Editing an antibody Fv against a phage head closure protein

The starting design was an antibody Fv, modelled against strands and neighbouring loops of a phage head closure protein from Prevotellamassilia timonensis. All structures and binding changes described here were computed, and none was measured.

Target: MRAGPMTIKLKLMQPVTTTNRYGEAHTSYKHVRTIWAEQVKMSGSRQEQVAEHFASYAALFRIRSAHPVREHWQVEQLGGYLYNVEAVEPNTRRGLLTLICSRANP

Starting design: VH: QVQLQQWGAGLLKPSETLSLTCGVYGESFSGYLWSWVRQPPGKRLEWIGEIDYDGVTDYHPSLKSRVTISLDMSKNQFSLNLTSVTAADTAVYFCARELPEFEGIFDPWGQGTLVTVSS VL: DIQMTQSPSFVSASVGDRVTITCRASQGIYNVLAWYQQKPGKAPKLVIYAASKLLSGVPSRFSGSGSGTEFTLTISSLQPEDFATYYCQHAFSPLSFGQGTKLEIK

Structure prediction before any mutation:
């Protein structure tokens, strides 16, 4: 059993930017952690609030705030999809963060 | 180097409450998940439950009605209480840290405490 | 709930032998698997996590492989300190351990 409603596993993928010998920047992603998370079901009012700021959101994940995830990271749900982290929002309850995510490119 | 050291009473009568404490040494307590795991003699390991830095707990469903895991941030300790023990609760009890790199997997472990419930 | 089954239950082997221990999950668990070593009267020690990642400080003669439902732990050349019981563990909810494989000196 997992803590509270956190029933899923997310892989946290940190962006790593390298520059080739021609000065071109390339971003890849490094898997740094696999953690417990909750996929948050959106209500009508929550959907409206998120849509005001993020036109292409696909999922909300709730995680413990000790994890180092930030905007521009990716997260992969084991058994699900790969997502881009568009925003990281502090939860009103201390110790939690909400990840506002869009589907990553196919 | 993180070290876990545990203590508590090892001999109980049926219906008593098992009470164990795990002290965390050599590194920060915060930011991690902490678990209790038990091993009945000659049998496989069984996860009991966990607590996070903020005090949020989760317990194995088969034990949930009898288990309380607590933390004391000031002493860098966490504890296990298991009420209404029976002979089936005889086991070596371990505390353990969940890896921050891969939650649900344990390193390091405490030294273990044998708890015997007499009849 | 996911059941973990180890085979064989016992291995009798000599120093220098190559030993392979198998763990099977009752359903797919991706790479969400760990291997532990336990000696009599001692706590388990983590050897492998994420199916194949060697914990820092563990000798390189230990390796893990597999994904999905079938996993192996291999010790390439047994040493005297390797005689112990080995457990696999999945880390989905609720997490659970295999029944163990006891590795004994021949």
């Amino acid at each position: 059993m997992r803590a509270g409603p956190m029933t899923i596993k997310l892989k946290l993928m940190q962006p790593v930017t390298t520059t080739n010998r021609y000065g071109e920047a390339h971003t890849s992603y490094k898997h740094v952690r696999t953690i417990w998370a909750e996929q948050v079901k959106m209500s009508g009012s929550r959907q409206e609030q998120v849509a005001e700021h993020f036109a292409s959101y696909a999922a909300l994940f709730r995680i413990r705030s000790a994890h180092p995830v930030r905007e521009h990271w990716q997260v992969e749900q084991l058994g699900g999809y790969l997502y881009n982290v568009e925003a990281v929002e502090p939860n009103t309850r201390r110790g939690l963060l909400t990840l506002i995510c869009s589907r990553a490119n196919p | 180097q993180v070290q876990l050291q545990q203590w508590g009473a090892g001999l109980l009568k049926p219906s008593e409450t098992l009470s164990l404490t795990c002290g965390v040494y050599g590194e920060s307590f915060s930011g991690y998940l902490w678990s209790w795991v038990r091993q009945p003699p000659g049998k496989r390991l069984e996860w009991i439950g966990e607590i996070d830095y903020d005090g949020v707990t989760d317990y194995h469903p088969s034990l949930k009605s009898r288990v309380t895991i607590s933390l004391d941030m000031s002493k860098n300790q966490f504890s296990l209480n298991l009420t209404s023990v029976t002979a089936a609760d005889t086991a070596v009890y371990f505390c353990a840290r969940e890896l921050p790199e891969f939650e649900g997997i344990f390193d390091p472990w405490g030294q273990g405490t044998l708890v015997t419930v007499s009849s | 709930d996911i059941q973990m089954t180890q085979s064989p239950s016992f291995v009798s082997a000599s120093v220098g032998d190559r030993v392979t221990i198998t763990c099977r999950a009752s359903q797919g668990i991706y790479n969400v698997l760990a291997w532990y070593q336990q000696k009599p009267g001692k706590a388990p020690k983590l050897v492998i996590y994420a199916a194949s990642k060697l914990l820092s400080g563990v000798p390189s003669r230990f390796s893990g492989s597999g994904s999905g439902t079938e996993f192996t732990l291999t010790i390439s050349s047994l040493q005297p300190e390797d005689f112990a019981t080995y457990y696999c563990q999945h880390a989905f909810s609720p997490l659970s351990f295999g029944q163990g494989t006891k590795l004994e000196i021949k």

Binder residues carry H: for the heavy chain or L: for the light chain, and unprefixed residues belong to the target. Numbering is sequential along each chain and follows no antibody scheme.

CDR-H3 lay along a target strand. H:Glu101 and H:Glu103 formed backbone-to-backbone hydrogen bonds with Thr34, and H:Phe102 rested against the same residue. H:Glu103 also packed against Ile35 and Trp36 and hydrogen-bonded to Lys9, His67 and the Trp36 backbone. H:Leu33 and H:Asp52 both touched Arg64, the aspartate through a salt bridge. In the light chain, L:Tyr30 lay over Leu78 and Gly79, L:Ala91 and L:Phe92 met Lys9, and L:Ser93 touched Trp36. Each variant was made from the best design so far, called the parent sequence, and compared with it.

1. Given H:Phe102Ser, predicted binding to the target dropped sharply. The phenylalanine ring in CDR-H3 had rested against Thr34, whereas the serine variant could not be placed on the target with confidence. A small polar side chain offers little of a ring's nonpolar surface, so lost packing was a likely cause. The edit was discarded.

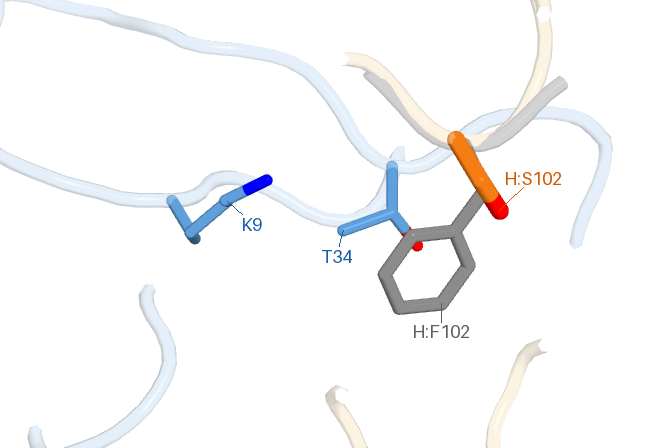
H:Phe102Ser overlaid on the parent pose, with the old side chain gray, the new one orange, and target residues Lys9 and Thr34 blue. The close-ups each come from a single predicted structure, whose polar contacts are dashed; the text follows the consensus of the predictions, so the two can differ.

2. If L:Tyr30Trp were made, the prediction ran, binding would probably be severely compromised. This CDR-L1 tyrosine had covered the target loop at Leu78 and Gly79, and no reliable pose emerged with tryptophan. Both residues are aromatic, which suggested that the site depended on the particular size or hydroxyl group of tyrosine. The parent sequence stayed.

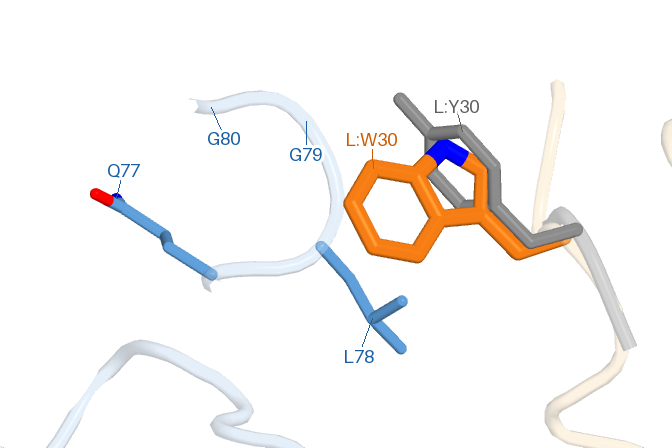
L:Tyr30Trp overlaid on the parent pose, beside target residues Gln77 to Gly80.

3. H:Pro100Glu appeared beneficial to predicted binding. Proline at this CDR-H3 position had only grazed Arg33, while glutamate lay against the arginine and formed a salt bridge with it. H:Glu103 also gained a salt bridge with Arg64. Pairing an acid with a nearby positive charge probably helped, although releasing the loop from proline's constraint may also have contributed. The edit was carried forward.

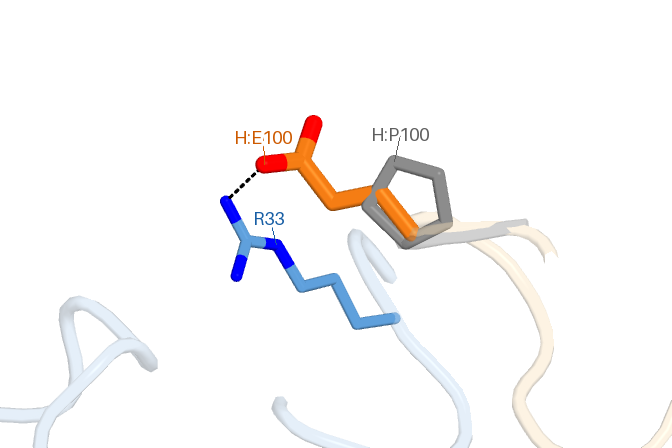
H:Pro100Glu beside target residue Arg33.

4. Taken alone, the H:Gly104Leu variant was predicted to bind far less tightly than the new parent sequence. The CDR-H3 glycine had just brushed Lys9 and Trp36, and leucine left the complex without a dependable pose. Glycine fits tight spaces and adopts backbone angles that other residues resist, so either crowding or loop strain could have been responsible. Glycine was retained.

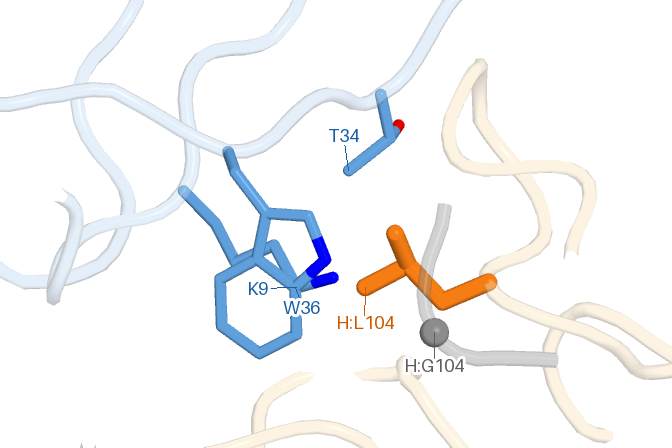
H:Gly104Leu overlaid on the parent pose, with target residues Lys9, Thr34 and Trp36.

5. With H:Phe29Leu, computed binding dropped. Neither residue at this CDR-H1 position made a lasting contact with the target, so the contacts did not explain the loss. An aromatic residue here often supports the loop from within an antibody, which made an indirect effect plausible. The edit was set aside.

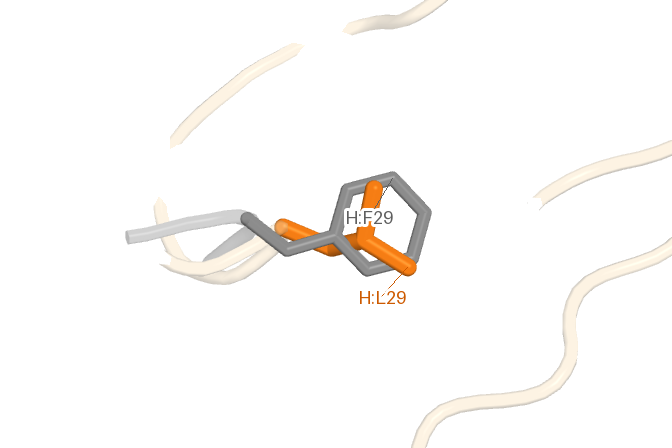
H:Phe29Leu, with no target residue close enough to be drawn.

6. If H:Leu33Ile were made, binding would be expected to suffer. Leucine in CDR-H1 had packed against Arg64, and isoleucine did too, leaving no lost contact to blame. The two have the same composition, but isoleucine branches nearer the backbone and may have fitted the arginine less closely. Leucine stayed.

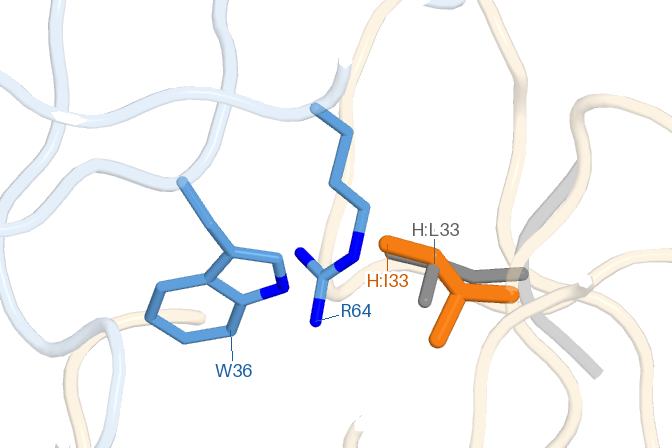
H:Leu33Ile with target residues Trp36 and Arg64.

7. H:Glu101Pro appeared highly detrimental to modelled binding. The backbone of this CDR-H3 glutamate had hydrogen-bonded to that of Thr34, and the variant yielded no trustworthy arrangement. Proline restricts backbone angles and lacks an amide hydrogen, so it may have disturbed the geometry needed to pair with the target strand. The edit was not kept.

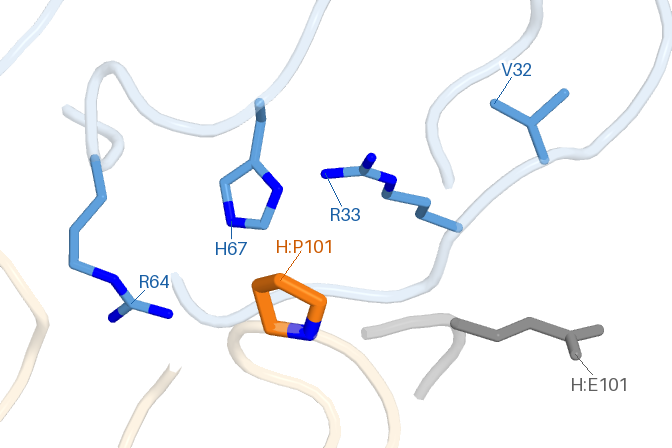
H:Glu101Pro overlaid on the parent pose, with target residues Val32, Arg33, Arg64 and His67.

8. Taken alone, the H:Asp58Ala variant was predicted to bind more tightly than the parent sequence. The CDR-H2 aspartate had hydrogen-bonded to the Gly4 backbone, whereas alanine only skimmed Arg2 and Gly4. These contacts did not account for the gain. One possibility was that the hydrogen bond had not repaid the cost of stripping water from a charged group. The edit joined H:Pro100Glu in the parent sequence.

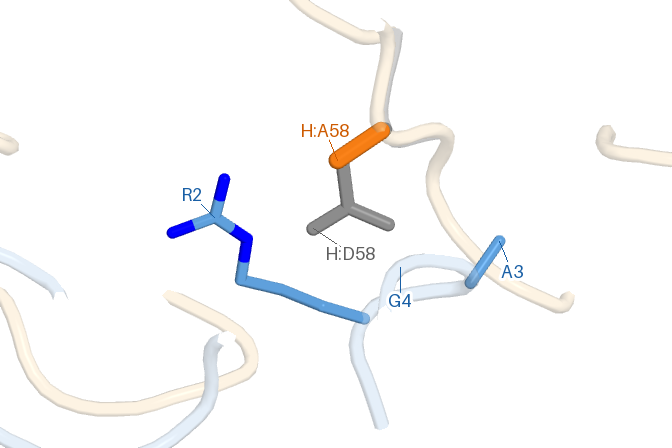
H:Asp58Ala beside target residues Arg2, Ala3 and Gly4.

9. Given L:Ala91Glu, predicted binding fell steeply. This CDR-L3 alanine had hydrogen-bonded to Lys9 through its backbone, and the glutamate variant had no convincing placement. An acid near a lysine can look attractive, but a salt bridge needs both room and the proper orientation, and the longer side chain may have had neither. Alanine was kept.

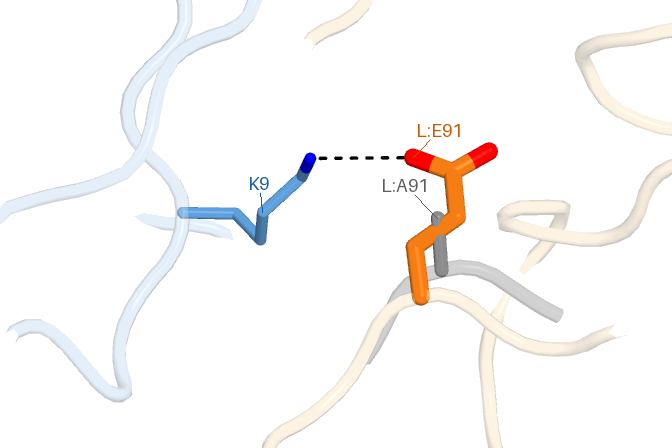
L:Ala91Glu beside target residue Lys9.

10. If H:Glu101Ile were made, modelled binding would probably be badly compromised. Glutamate had paired with Thr34 backbone to backbone, but the isoleucine variant, like the proline one, could not be positioned reliably. Isoleucine keeps its amide hydrogen, so losing that atom could not explain both results. Both replacements are nonpolar and restrict the backbone, suggesting a need for a flexible or polar residue. Glutamate remained.

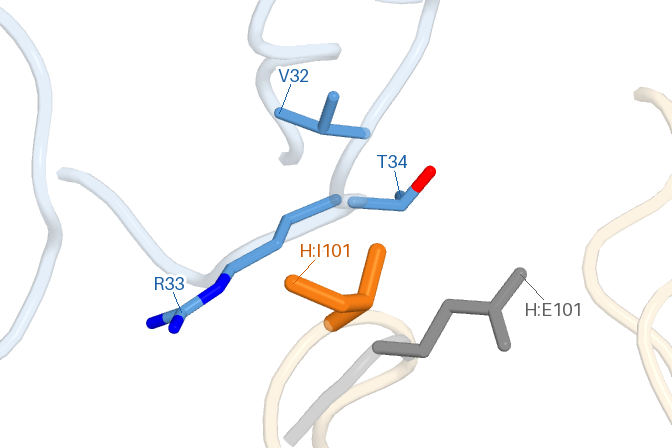
H:Glu101Ile overlaid on the parent pose, with target residues Val32, Arg33 and Thr34.

11. H:Leu33Ile, now tried in the parent sequence carrying H:Asp58Ala, again appeared detrimental to predicted binding. As before, both side chains lay against Arg64. The same result in two backgrounds supported the inference that the shape of this contact mattered, and the edit was again discarded.

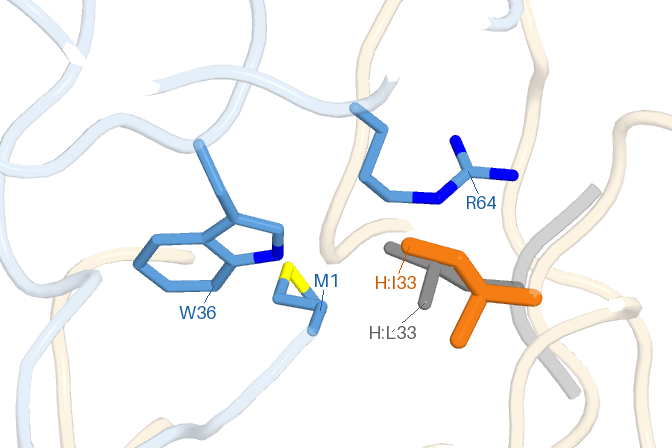
H:Leu33Ile with target residues Met1, Trp36 and Arg64.

12. On its own, the H:Phe102His variant was expected to bind less tightly than the parent sequence. Histidine preserved the packing against Thr34, although H:Asp54 lost its contact with Gly95 elsewhere. The penalty was milder than with serine, consistent with a smaller, more polar ring doing part of phenylalanine's job. Phenylalanine stayed.

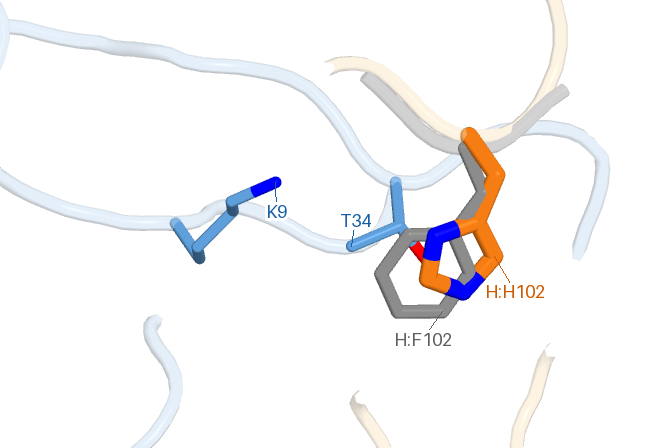
H:Phe102His with target residues Lys9 and Thr34.

13. With H:Glu98Arg, computed binding dropped greatly. Glutamate at the base of CDR-H3 had hydrogen-bonded to Trp36, and no credible pose was found with arginine. A carboxylate can accept a hydrogen bond from the tryptophan ring, which an arginine side chain cannot. Added bulk and positive charge near Arg2 and Lys9 may have compounded the loss. The edit was rejected.

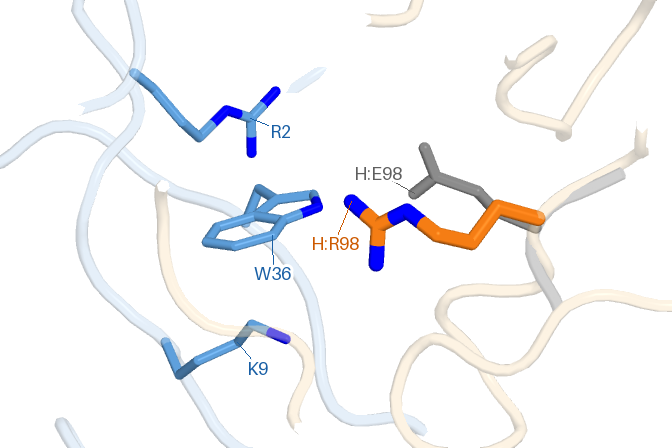
H:Glu98Arg overlaid on the parent pose, with target residues Arg2, Lys9 and Trp36.

14. If H:Asp54Thr were made, predicted binding would probably be more or less untouched. Aspartate in CDR-H2 had rested against Gly95, and threonine did the same. This loop contact apparently needed no negative charge, since a neutral side chain of similar size served about as well. With no clear gain, the parent sequence was kept.

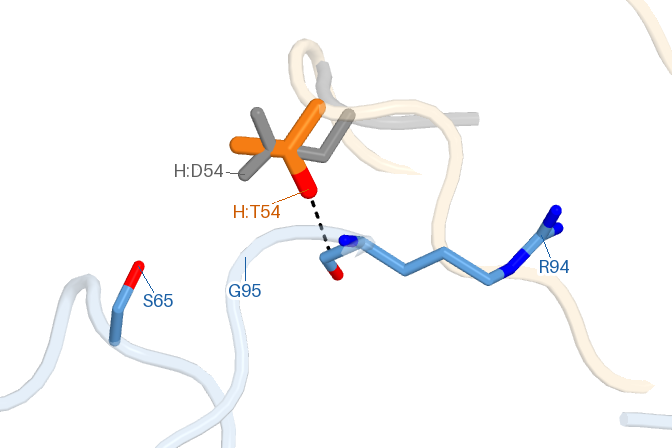
H:Asp54Thr with target residues Ser65, Arg94 and Gly95.

15. H:Gly31Phe appeared detrimental to computed binding. The backbone hydrogen bond from this CDR-H1 position to Arg64 survived, and the new ring added packing against Ala66, so the contacts alone did not explain the decline. Lost glycine flexibility or a partly exposed ring may have outweighed the new packing. Glycine remained.

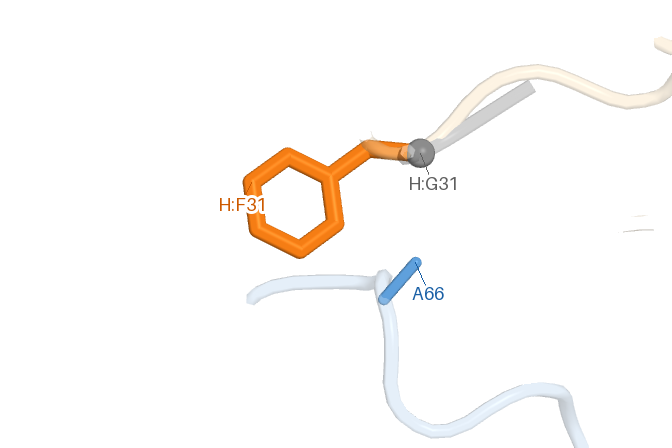
H:Gly31Phe beside target residue Ala66.

16. Taken alone, the L:Tyr30Asp variant was predicted to bind less tightly than the parent sequence. Tyrosine had covered Leu78 and Gly79 and hydrogen-bonded to the Gly79 backbone. Aspartate traded these for a salt bridge with Lys11 but sat near the like charge of Glu76, and H:Asp54 lost its contact with Gly95. The salt bridge seemingly could not offset the repulsion and lost packing. Tyrosine was retained.

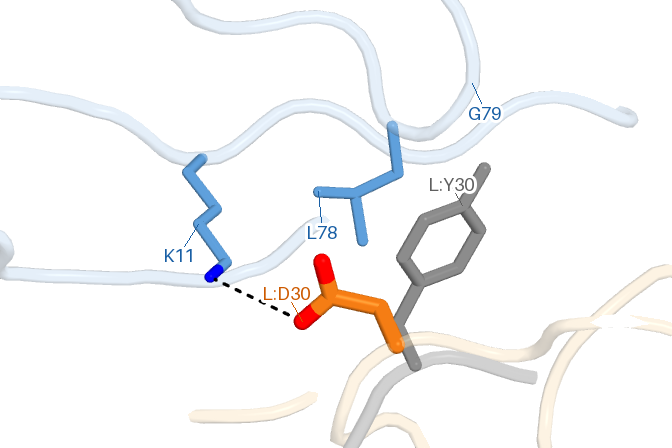
L:Tyr30Asp with target residues Lys11, Leu78 and Gly79.

The best design overall carried H:Pro100Glu and H:Asp58Ala. It was predicted to bind far better than the starting design, and its interface was modelled with moderate confidence.

Final design: VH: QVQLQQWGAGLLKPSETLSLTCGVYGESFSGYLWSWVRQPPGKRLEWIGEIDYDGVTAYHPSLKSRVTISLDMSKNQFSLNLTSVTAADTAVYFCARELEEFEGIFDPWGQGTLVTVSS VL: DIQMTQSPSFVSASVGDRVTITCRASQGIYNVLAWYQQKPGKAPKLVIYAASKLLSGVPSRFSGSGSGTEFTLTISSLQPEDFATYYCQHAFSPLSFGQGTKLEIK

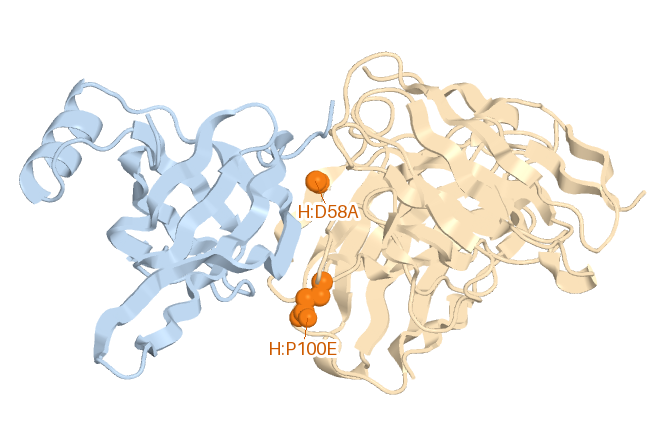
The whole final complex, with the target pale blue, the binder pale orange, and the side chains changed by H:Asp58Ala and H:Pro100Glu as orange spheres.

The predictions favored a binder that laid CDR-H3 along the target strand from Arg33 to Trp36. Glutamate suited H:98 for its hydrogen bond to Trp36, H:100 for its salt bridge with Arg33, and H:101, where the backbone paired with Thr34. A nonpolar aromatic ring was preferred at H:102 and glycine at H:104. H:Glu103 contacted both the strand and Arg64, while H:Asp52 and H:Glu50 formed salt bridges with Arg64 and Arg2 respectively, although none of these three acids was tested by an edit.

Around that core, the predictions favored leucine at H:33 against Arg64, tyrosine at L:30 over Leu78 and Gly79, and phenylalanine at H:29, perhaps as loop support. Small residues did best at H:31 and L:91, which bonded through their backbones. Alanine was preferred to aspartate at H:58, while H:54 accepted either aspartate or threonine.

The changes to avoid were restrictive nonpolar residues at H:101, positive charge at H:98, and bulk in place of the small interface residues. Although the site was rich in arginine and lysine, acids introduced at L:30 and L:91 lowered predicted binding. An added acid was favored only at H:100, where it reached a positive partner and gave up almost no existing contact.